# A nanobody against an Lrp/AsnC family regulator

The target is an Lrp/AsnC family transcriptional regulator from Tateyamaria sp.

Target sequence: MSTCVFIQIRCRPGTTYKVAEEITLREIHSELYSTSGAYDLLMKLYVPADQDVGKFINEHLLDIDGIERSMTTMTFKVF

Starting nanobody, numbered sequentially rather than by an antibody scheme: QVQLQESGGGLEQAGDSLRLSCAASGLTSDIRPMGWFRQAPGKEREFVAYITSSGKYTYYTNSVKGRFTISRDNAKNTVYLQMNSLKPEDTAVYYCARKRSPRNIFHEEDYDYWGQGTQVTVSS

Modelled complex:
Amino acid sequence: MSTCVFIQIRCRPGTTYKVAEEITLREIHSELYSTSGAYDLLMKLYVPADQDVGKFINEHLLDIDGIERSMTTMTFKVF
Amino acid sequence: QVQLQESGGGLEQAGDSLRLSCAASGLTSDIRPMGWFRQAPGKEREFVAYITSSGKYTYYTNSVKGRFTISRDNAKNTVYLQMNSLKPEDTAVYYCARKRSPRNIFHEEDYDYWGQGTQVTVSS
């Protein structure tokens, strides 16, 4: 079983597509979009139920150069 | 169409090592992410390890981190699972599988081709 989360990513100016390319190479996300507003990317991700969501994201995604901050939205139920 | 064949299973003692292989044949020009799953007697099949198409990134279930290593040789269309420090709870049929699409990597329903499995038995 896995937990579905959404991650909004704010990138340094000029780095958004480089960050997106690196995320794509990691082949772990479900969906990835560029977005307008306060964040630059929106990612849908599944995390295994036996793993800490924050630790998983930190270990596998947040080392990418160009990420200034991120916001993770946990989900609980699919309708 | 892709065919996957696991090999290298066997009977080992706790603390021993074993290396599984998964050879792909058929229409293999589309290099895809690959995973290993296992099914113990009376249990559901569970995720073990995943490797990206390039082989650069790997992901593991918590119970095998630090003991198991997934790798691949894309020139040979082969994926490997090196299993060190084996424990009796690692006893299972091990399956390799090819990722259907870049979606959820941890659920068996997101894989489109599966091998027939290879038995790994670890005695105490």

Every structure and binding effect described here is a computational prediction, not a measurement.

## CDR2 and the target helix

Trial 1 makes the change Y57E in CDR2, and predicted affinity goes down sharply. The binder's Tyr57 hydrogen-bonds to target Glu22 and Arg26 and lies against Leu25 and Arg26. The variant cannot be placed reliably, so we can only infer the cause: glutamate gives up the ring and may bring a negative charge near target Glu22. The starting design remains the incumbent, the best so far.

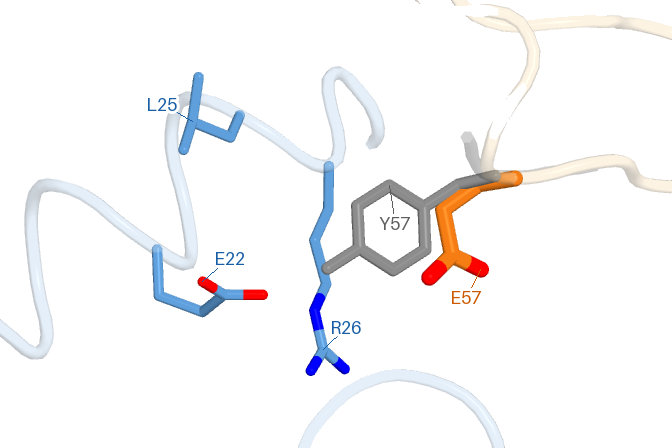
Y57E, with the old side chain in gray, the new one in orange, and target Glu22, Leu25 and Arg26 in blue. Dashes in these pictures mark polar contacts in a single prediction; only those that persist from model to model count as bonds in the text.

## Around target Ile28 and Tyr46

Trial 2 tries N104K in CDR3, and the modelled interface is about as stable as before. Lysine loses asparagine's hydrogen bond to target Ser2 but still rests on Tyr46. Elsewhere, binder Lys65 gains a salt bridge to target Glu59 and binder Phe106 reaches target Ile28, while binder Tyr57 loses its hydrogen bond to target Arg26. These shifts may cancel out. Asn104 stays.

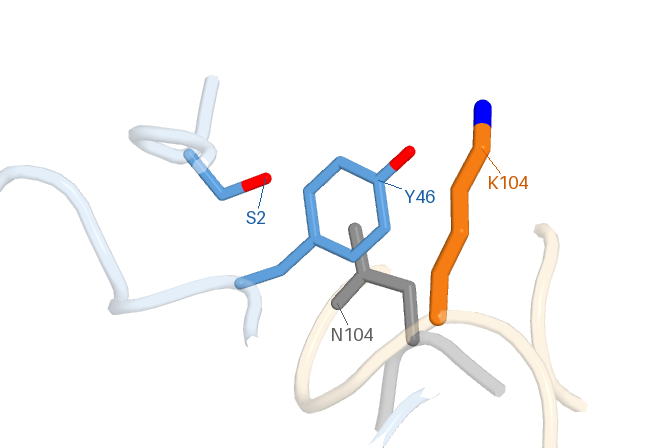
N104K beside target Ser2 and Tyr46.

Trial 3 moves one residue along to I105P: predicted binding goes up. Proline touches target Ile28 just as isoleucine does, and binder Tyr50 now joins it there. Because proline restricts the backbone, it may hold CDR3 in a shape that suits this nonpolar spot. This variant becomes the incumbent.

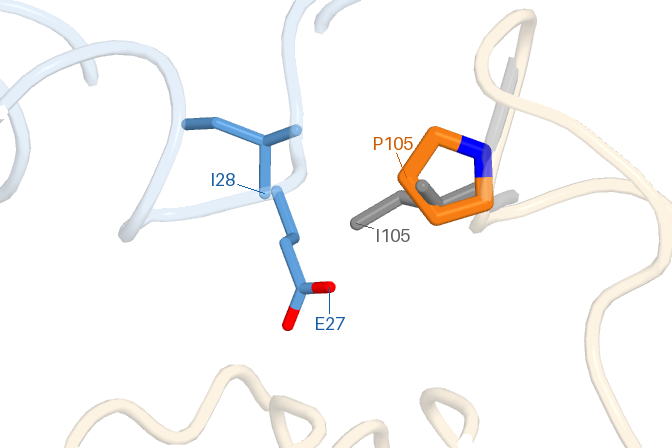
I105P beside target Glu27 and Ile28.

In trial 4, the Y59V variant's affinity is estimated to be lower than the incumbent's. Tyr59, in CDR2, hydrogen-bonds to the backbone of target Arg26 and lies against Ile28, Phe56 and His60. Valine keeps only Phe56 and His60, apparently too short to span the site, and binder Tyr57 slips off target Leu25. Tyr59 stays.

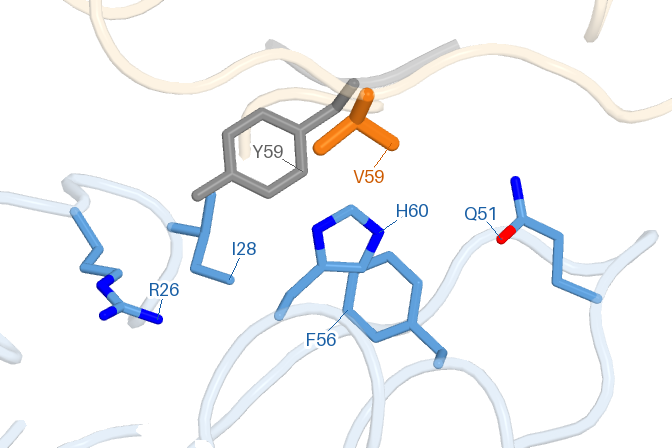
Y59V among target Arg26, Ile28, Phe56 and His60.

In trial 5, F106W is predicted to improve binding greatly. Phe106, in CDR3, sits against target Tyr46, Pro48 and Phe56. Tryptophan keeps these partners, adds Ile28 and Val47, and hydrogen-bonds to the backbone of Tyr46. Its larger ring probably fills this hydrophobic patch better, and its ring NH is a donor that phenylalanine lacks. The incumbent now carries I105P and F106W.

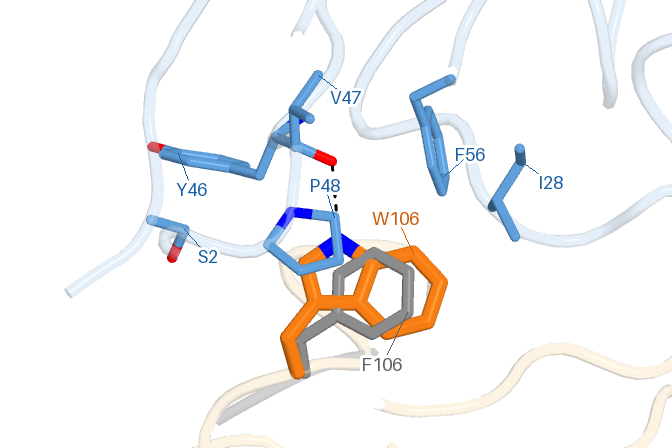
F106W among target Ile28, Tyr46, Val47, Pro48 and Phe56.

## Beside target Arg26 and Glu27

When trial 6 introduces T52A into CDR2, binding is expected to stay about the same. Threonine touches target Arg26 and Glu27, whereas alanine touches only Glu27. Binder Tyr57 also loses its hydrogen bond to target Arg26. Neither lost contact seems essential, but the incumbent keeps Thr52.

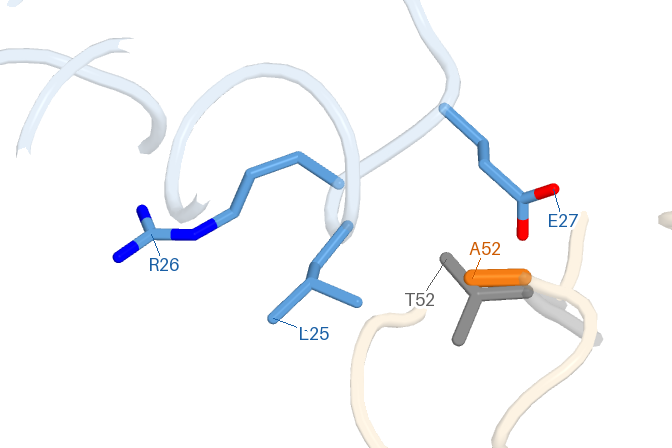
T52A beside target Leu25, Arg26 and Glu27.

Trial 7 tests T52Q, and predicted affinity goes down. Glutamine keeps threonine's contacts and adds hydrogen bonds to target Glu27 and the Leu25 backbone. Its neighbours pay for this: binder Tyr57 leaves target Leu25, and both Tyr57 and Tyr59 lose their hydrogen bonds to target Arg26. The longer side chain may be crowding them, which is a reason to look beyond the changed residue. Thr52 stays.

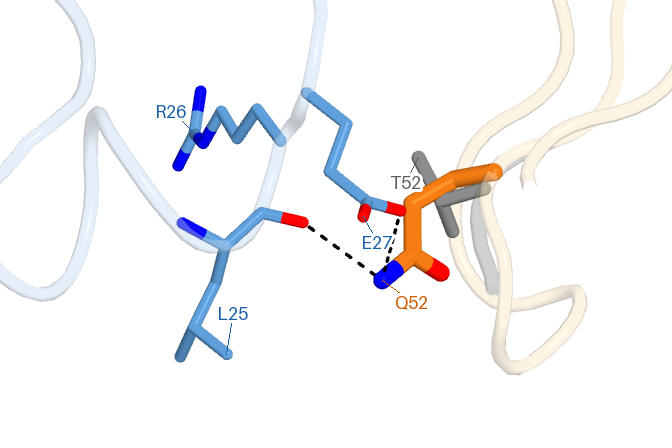
T52Q beside target Leu25, Arg26 and Glu27.

After T52Y in trial 8, the interface is predicted to be far less stable. No trustworthy bound arrangement emerges to compare with threonine's fit against target Arg26 and Glu27. An aromatic ring is plausibly too bulky here, and the change is dropped.

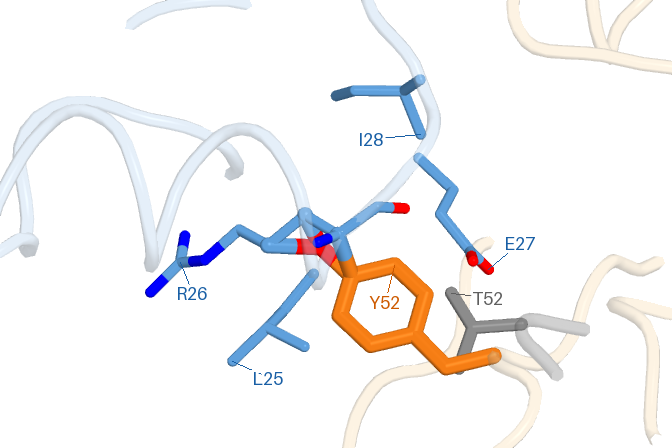
T52Y with target Leu25, Arg26, Glu27 and Ile28.

## CDR3 and the target strands

Trial 9 brings P102Y into CDR3: predicted binding stays put. Proline only grazes target His29 and Ser30, and tyrosine does no more. Extra bulk seems to offer little when it does not engage the target. Pro102 stays.

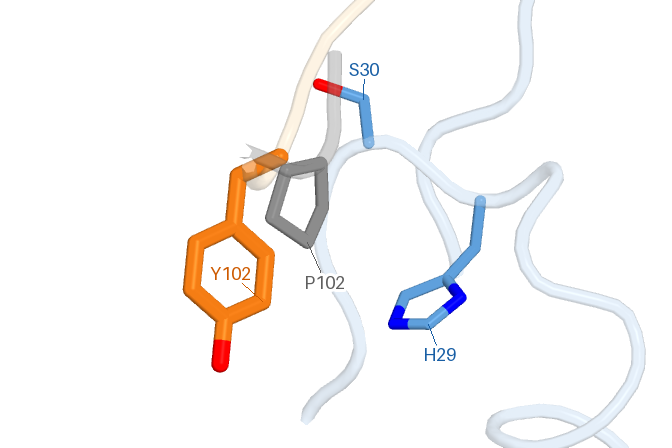
P102Y near target His29 and Ser30.

In trial 10, the N104G variant's affinity is estimated to be below the incumbent's. Glycine loses the hydrogen bond to target Ser2 and merely brushes Ile28 and Tyr46. Binder His107 gains a hydrogen bond to target Ser2, but binder Trp106 loses target Val47. Lysine also gives up the Ser2 bond and is tolerated, so the likelier cost is lost packing on Tyr46 or a floppier loop. Asn104 is retained.

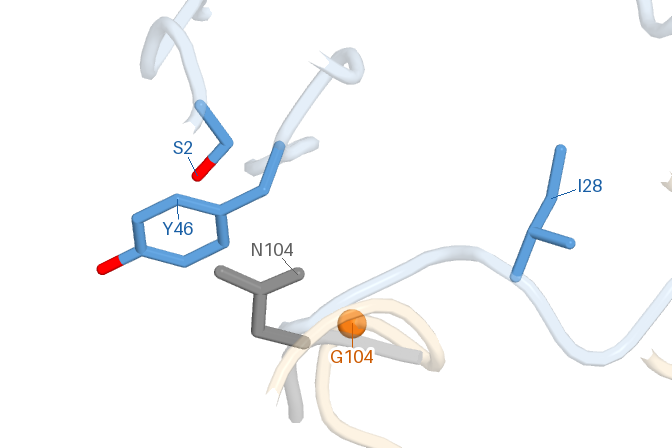
N104G near target Ser2, Ile28 and Tyr46.

## CDR1 and CDR2 along the Glu27 loop

In trial 11, T52K is predicted to weaken binding severely. With no dependable model of the complex, we cannot see what replaces threonine's contacts. Lysine might look like a partner for target Glu27, but target Arg26 is also close, and the results with glutamine and tyrosine suggest a size limit. Thr52 stays.

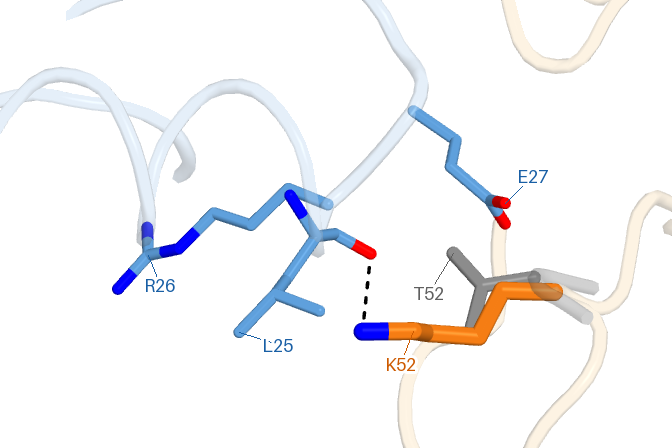
T52K with target Leu25, Arg26 and Glu27.

When trial 12 puts P33F into CDR1, binding is expected to remain much the same. Both side chains lie against target Glu27. Binder Tyr50 moves its hydrogen bond from that residue's backbone to its side chain and leaves target Ile28, while binder Tyr59 leaves target Phe56. Perhaps in compensation, binder Pro102 and Arg103 settle against target Glu27 and His29, respectively. Pro33 stays.

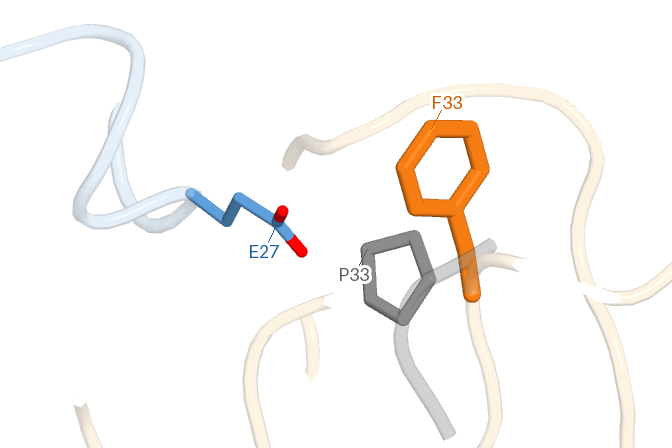
P33F beside target Glu27.

Trial 13 tries Y59H, and predicted affinity falls steeply. Histidine touches target Gln51, Phe56 and His60 and hydrogen-bonds to His60, but it loses Ile28 and the bond to the Arg26 backbone. Binder Tyr50 and Thr52 also lose hold of target Ile28 and Arg26, respectively. A smaller ring apparently cannot match tyrosine's reach, and the incumbent stands.

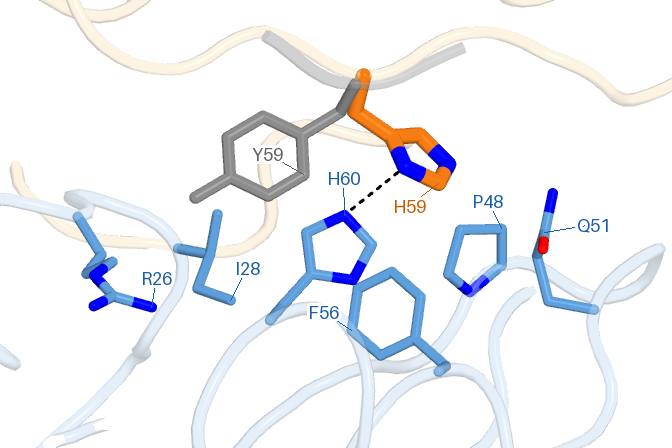
Y59H among target Arg26, Ile28, Gln51, Phe56 and His60.

After Y59N in trial 14, the modelled interface is much less stable. Asparagine hydrogen-bonds to target Gln51 and His60 but gives up Ile28, Phe56 and the Arg26 backbone. Binder Tyr50 again parts from target Ile28. The new polar contacts seem a poor exchange, and Tyr59 stays.

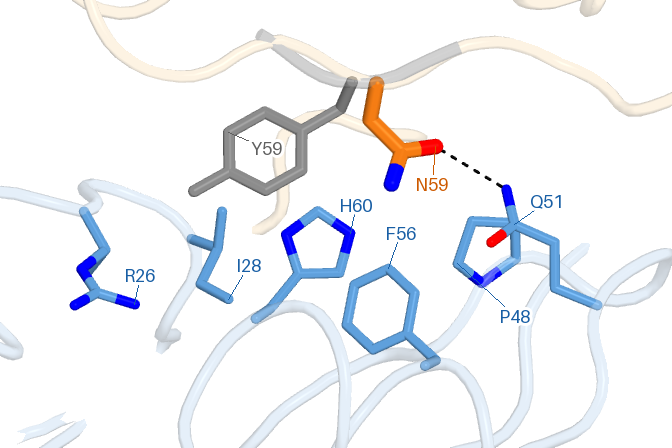
Y59N among target Arg26, Ile28, Gln51, Phe56 and His60.

Trial 15 returns to CDR1 with P33N: predicted binding goes down. The surrounding contacts rearrange as they do with P33F, but asparagine hardly reaches target Glu27. That comparison suggests that packing against Glu27, which both proline and phenylalanine supply, is what matters here. Pro33 is retained.

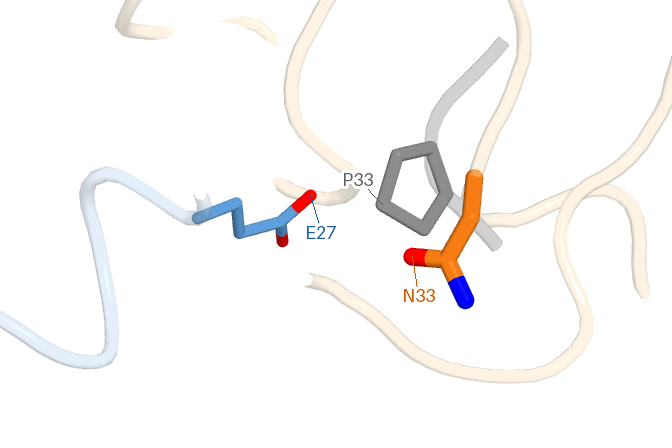
P33N beside target Glu27.

## CDR3 at the edge of the interface

In trial 16, the R103T variant's affinity is estimated to be close to the incumbent's. Arginine only skims target Ile28, His29, Ser30 and Tyr46, and threonine skims all but Tyr46. Neither length nor positive charge appears important at this position. Arg103 stays.

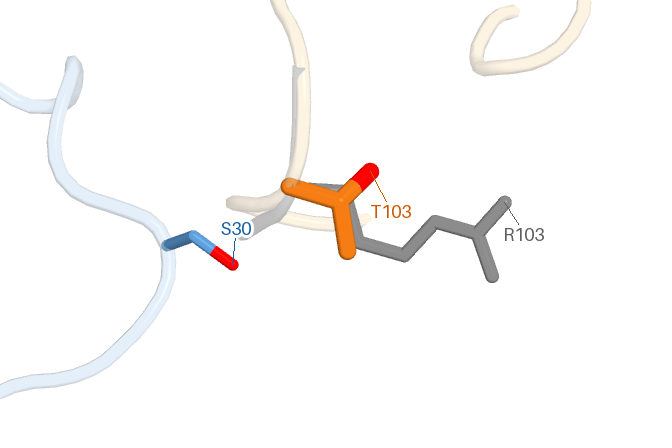
R103T near target Ser30.

In trial 17, K99Y is predicted to improve binding. Neither lysine nor tyrosine makes lasting contact with the target, and the only new contact is binder Tyr50 resting against target Glu27. The contacts do not really explain the gain, though tyrosine might support the binding loops from within. K99Y joins the incumbent.

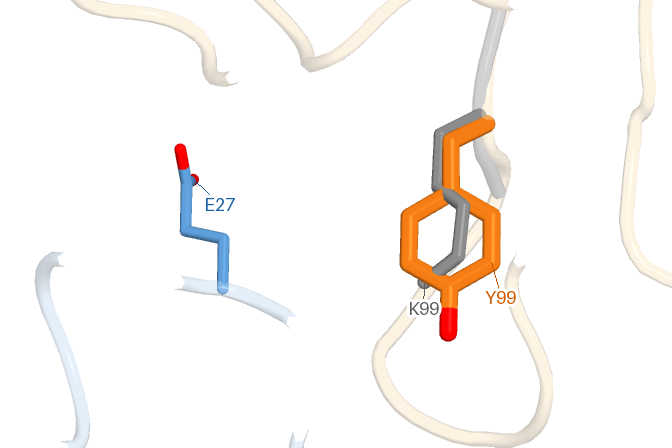
K99Y shown with target Glu27.

## Between target Arg26 and His60

When trial 18 introduces Y59L into CDR2, binding is expected to weaken greatly. Leucine keeps tyrosine's contacts with target Ile28, Phe56 and His60 but cannot hydrogen-bond to the Arg26 backbone. Binder Tyr50 loses its packing against target Glu27 and Ile28, and binder Thr52 loses target Arg26. Every replacement for Tyr59 lacks the backbone bond, which suggests that it helps seat CDR2, although this does not explain why valine costs less than the others. Tyr59 stays.

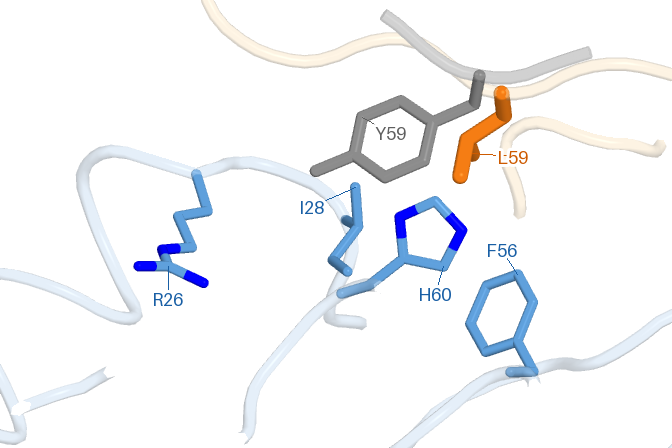
Y59L among target Arg26, Ile28, Phe56 and His60.

## The whole interface

The best design carries I105P, F106W and K99Y. It is predicted to bind far better than the starting nanobody, and its interface is modelled with confidence.

Final sequence: QVQLQESGGGLEQAGDSLRLSCAASGLTSDIRPMGWFRQAPGKEREFVAYITSSGKYTYYTNSVKGRFTISRDNAKNTVYLQMNSLKPEDTAVYYCARYRSPRNPWHEEDYDYWGQGTQVTVSS

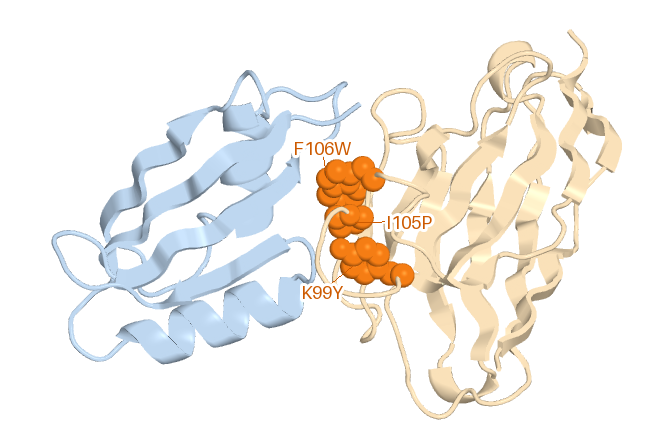
The final complex, with the target in pale blue, the binder in pale orange and the side chains that differ from the start as orange spheres.

In CDR3, the predictions favor tryptophan at 106, which covers the target's patch of Ile28, Tyr46, Val47, Pro48 and Phe56 while bonding to its backbone. They also favor proline at 105, a side chain at 104 that reaches target Tyr46, and tyrosine at 99, whose effect is probably indirect. Binder positions 102 and 103 are indifferent to the changes tried.

Around target Arg26 and Glu27, the predictions favor tyrosines at binder positions 57 and 59, a small residue at 52, and a nonpolar ring at 33. Binder Tyr50 and Ser53 hydrogen-bond to target Glu27, and framework residues Tyr60, Thr61, Asn62 and Lys65 bond to target Asp50 or Gln51, though no trial tests these positions.

The changes to avoid, on these predictions, are glutamate at 57, long or bulky residues at 52, glycine at 104, asparagine at 33, and replacements at 59 that give up the hydrogen bond to the target's Arg26 backbone, even when they make new bonds elsewhere.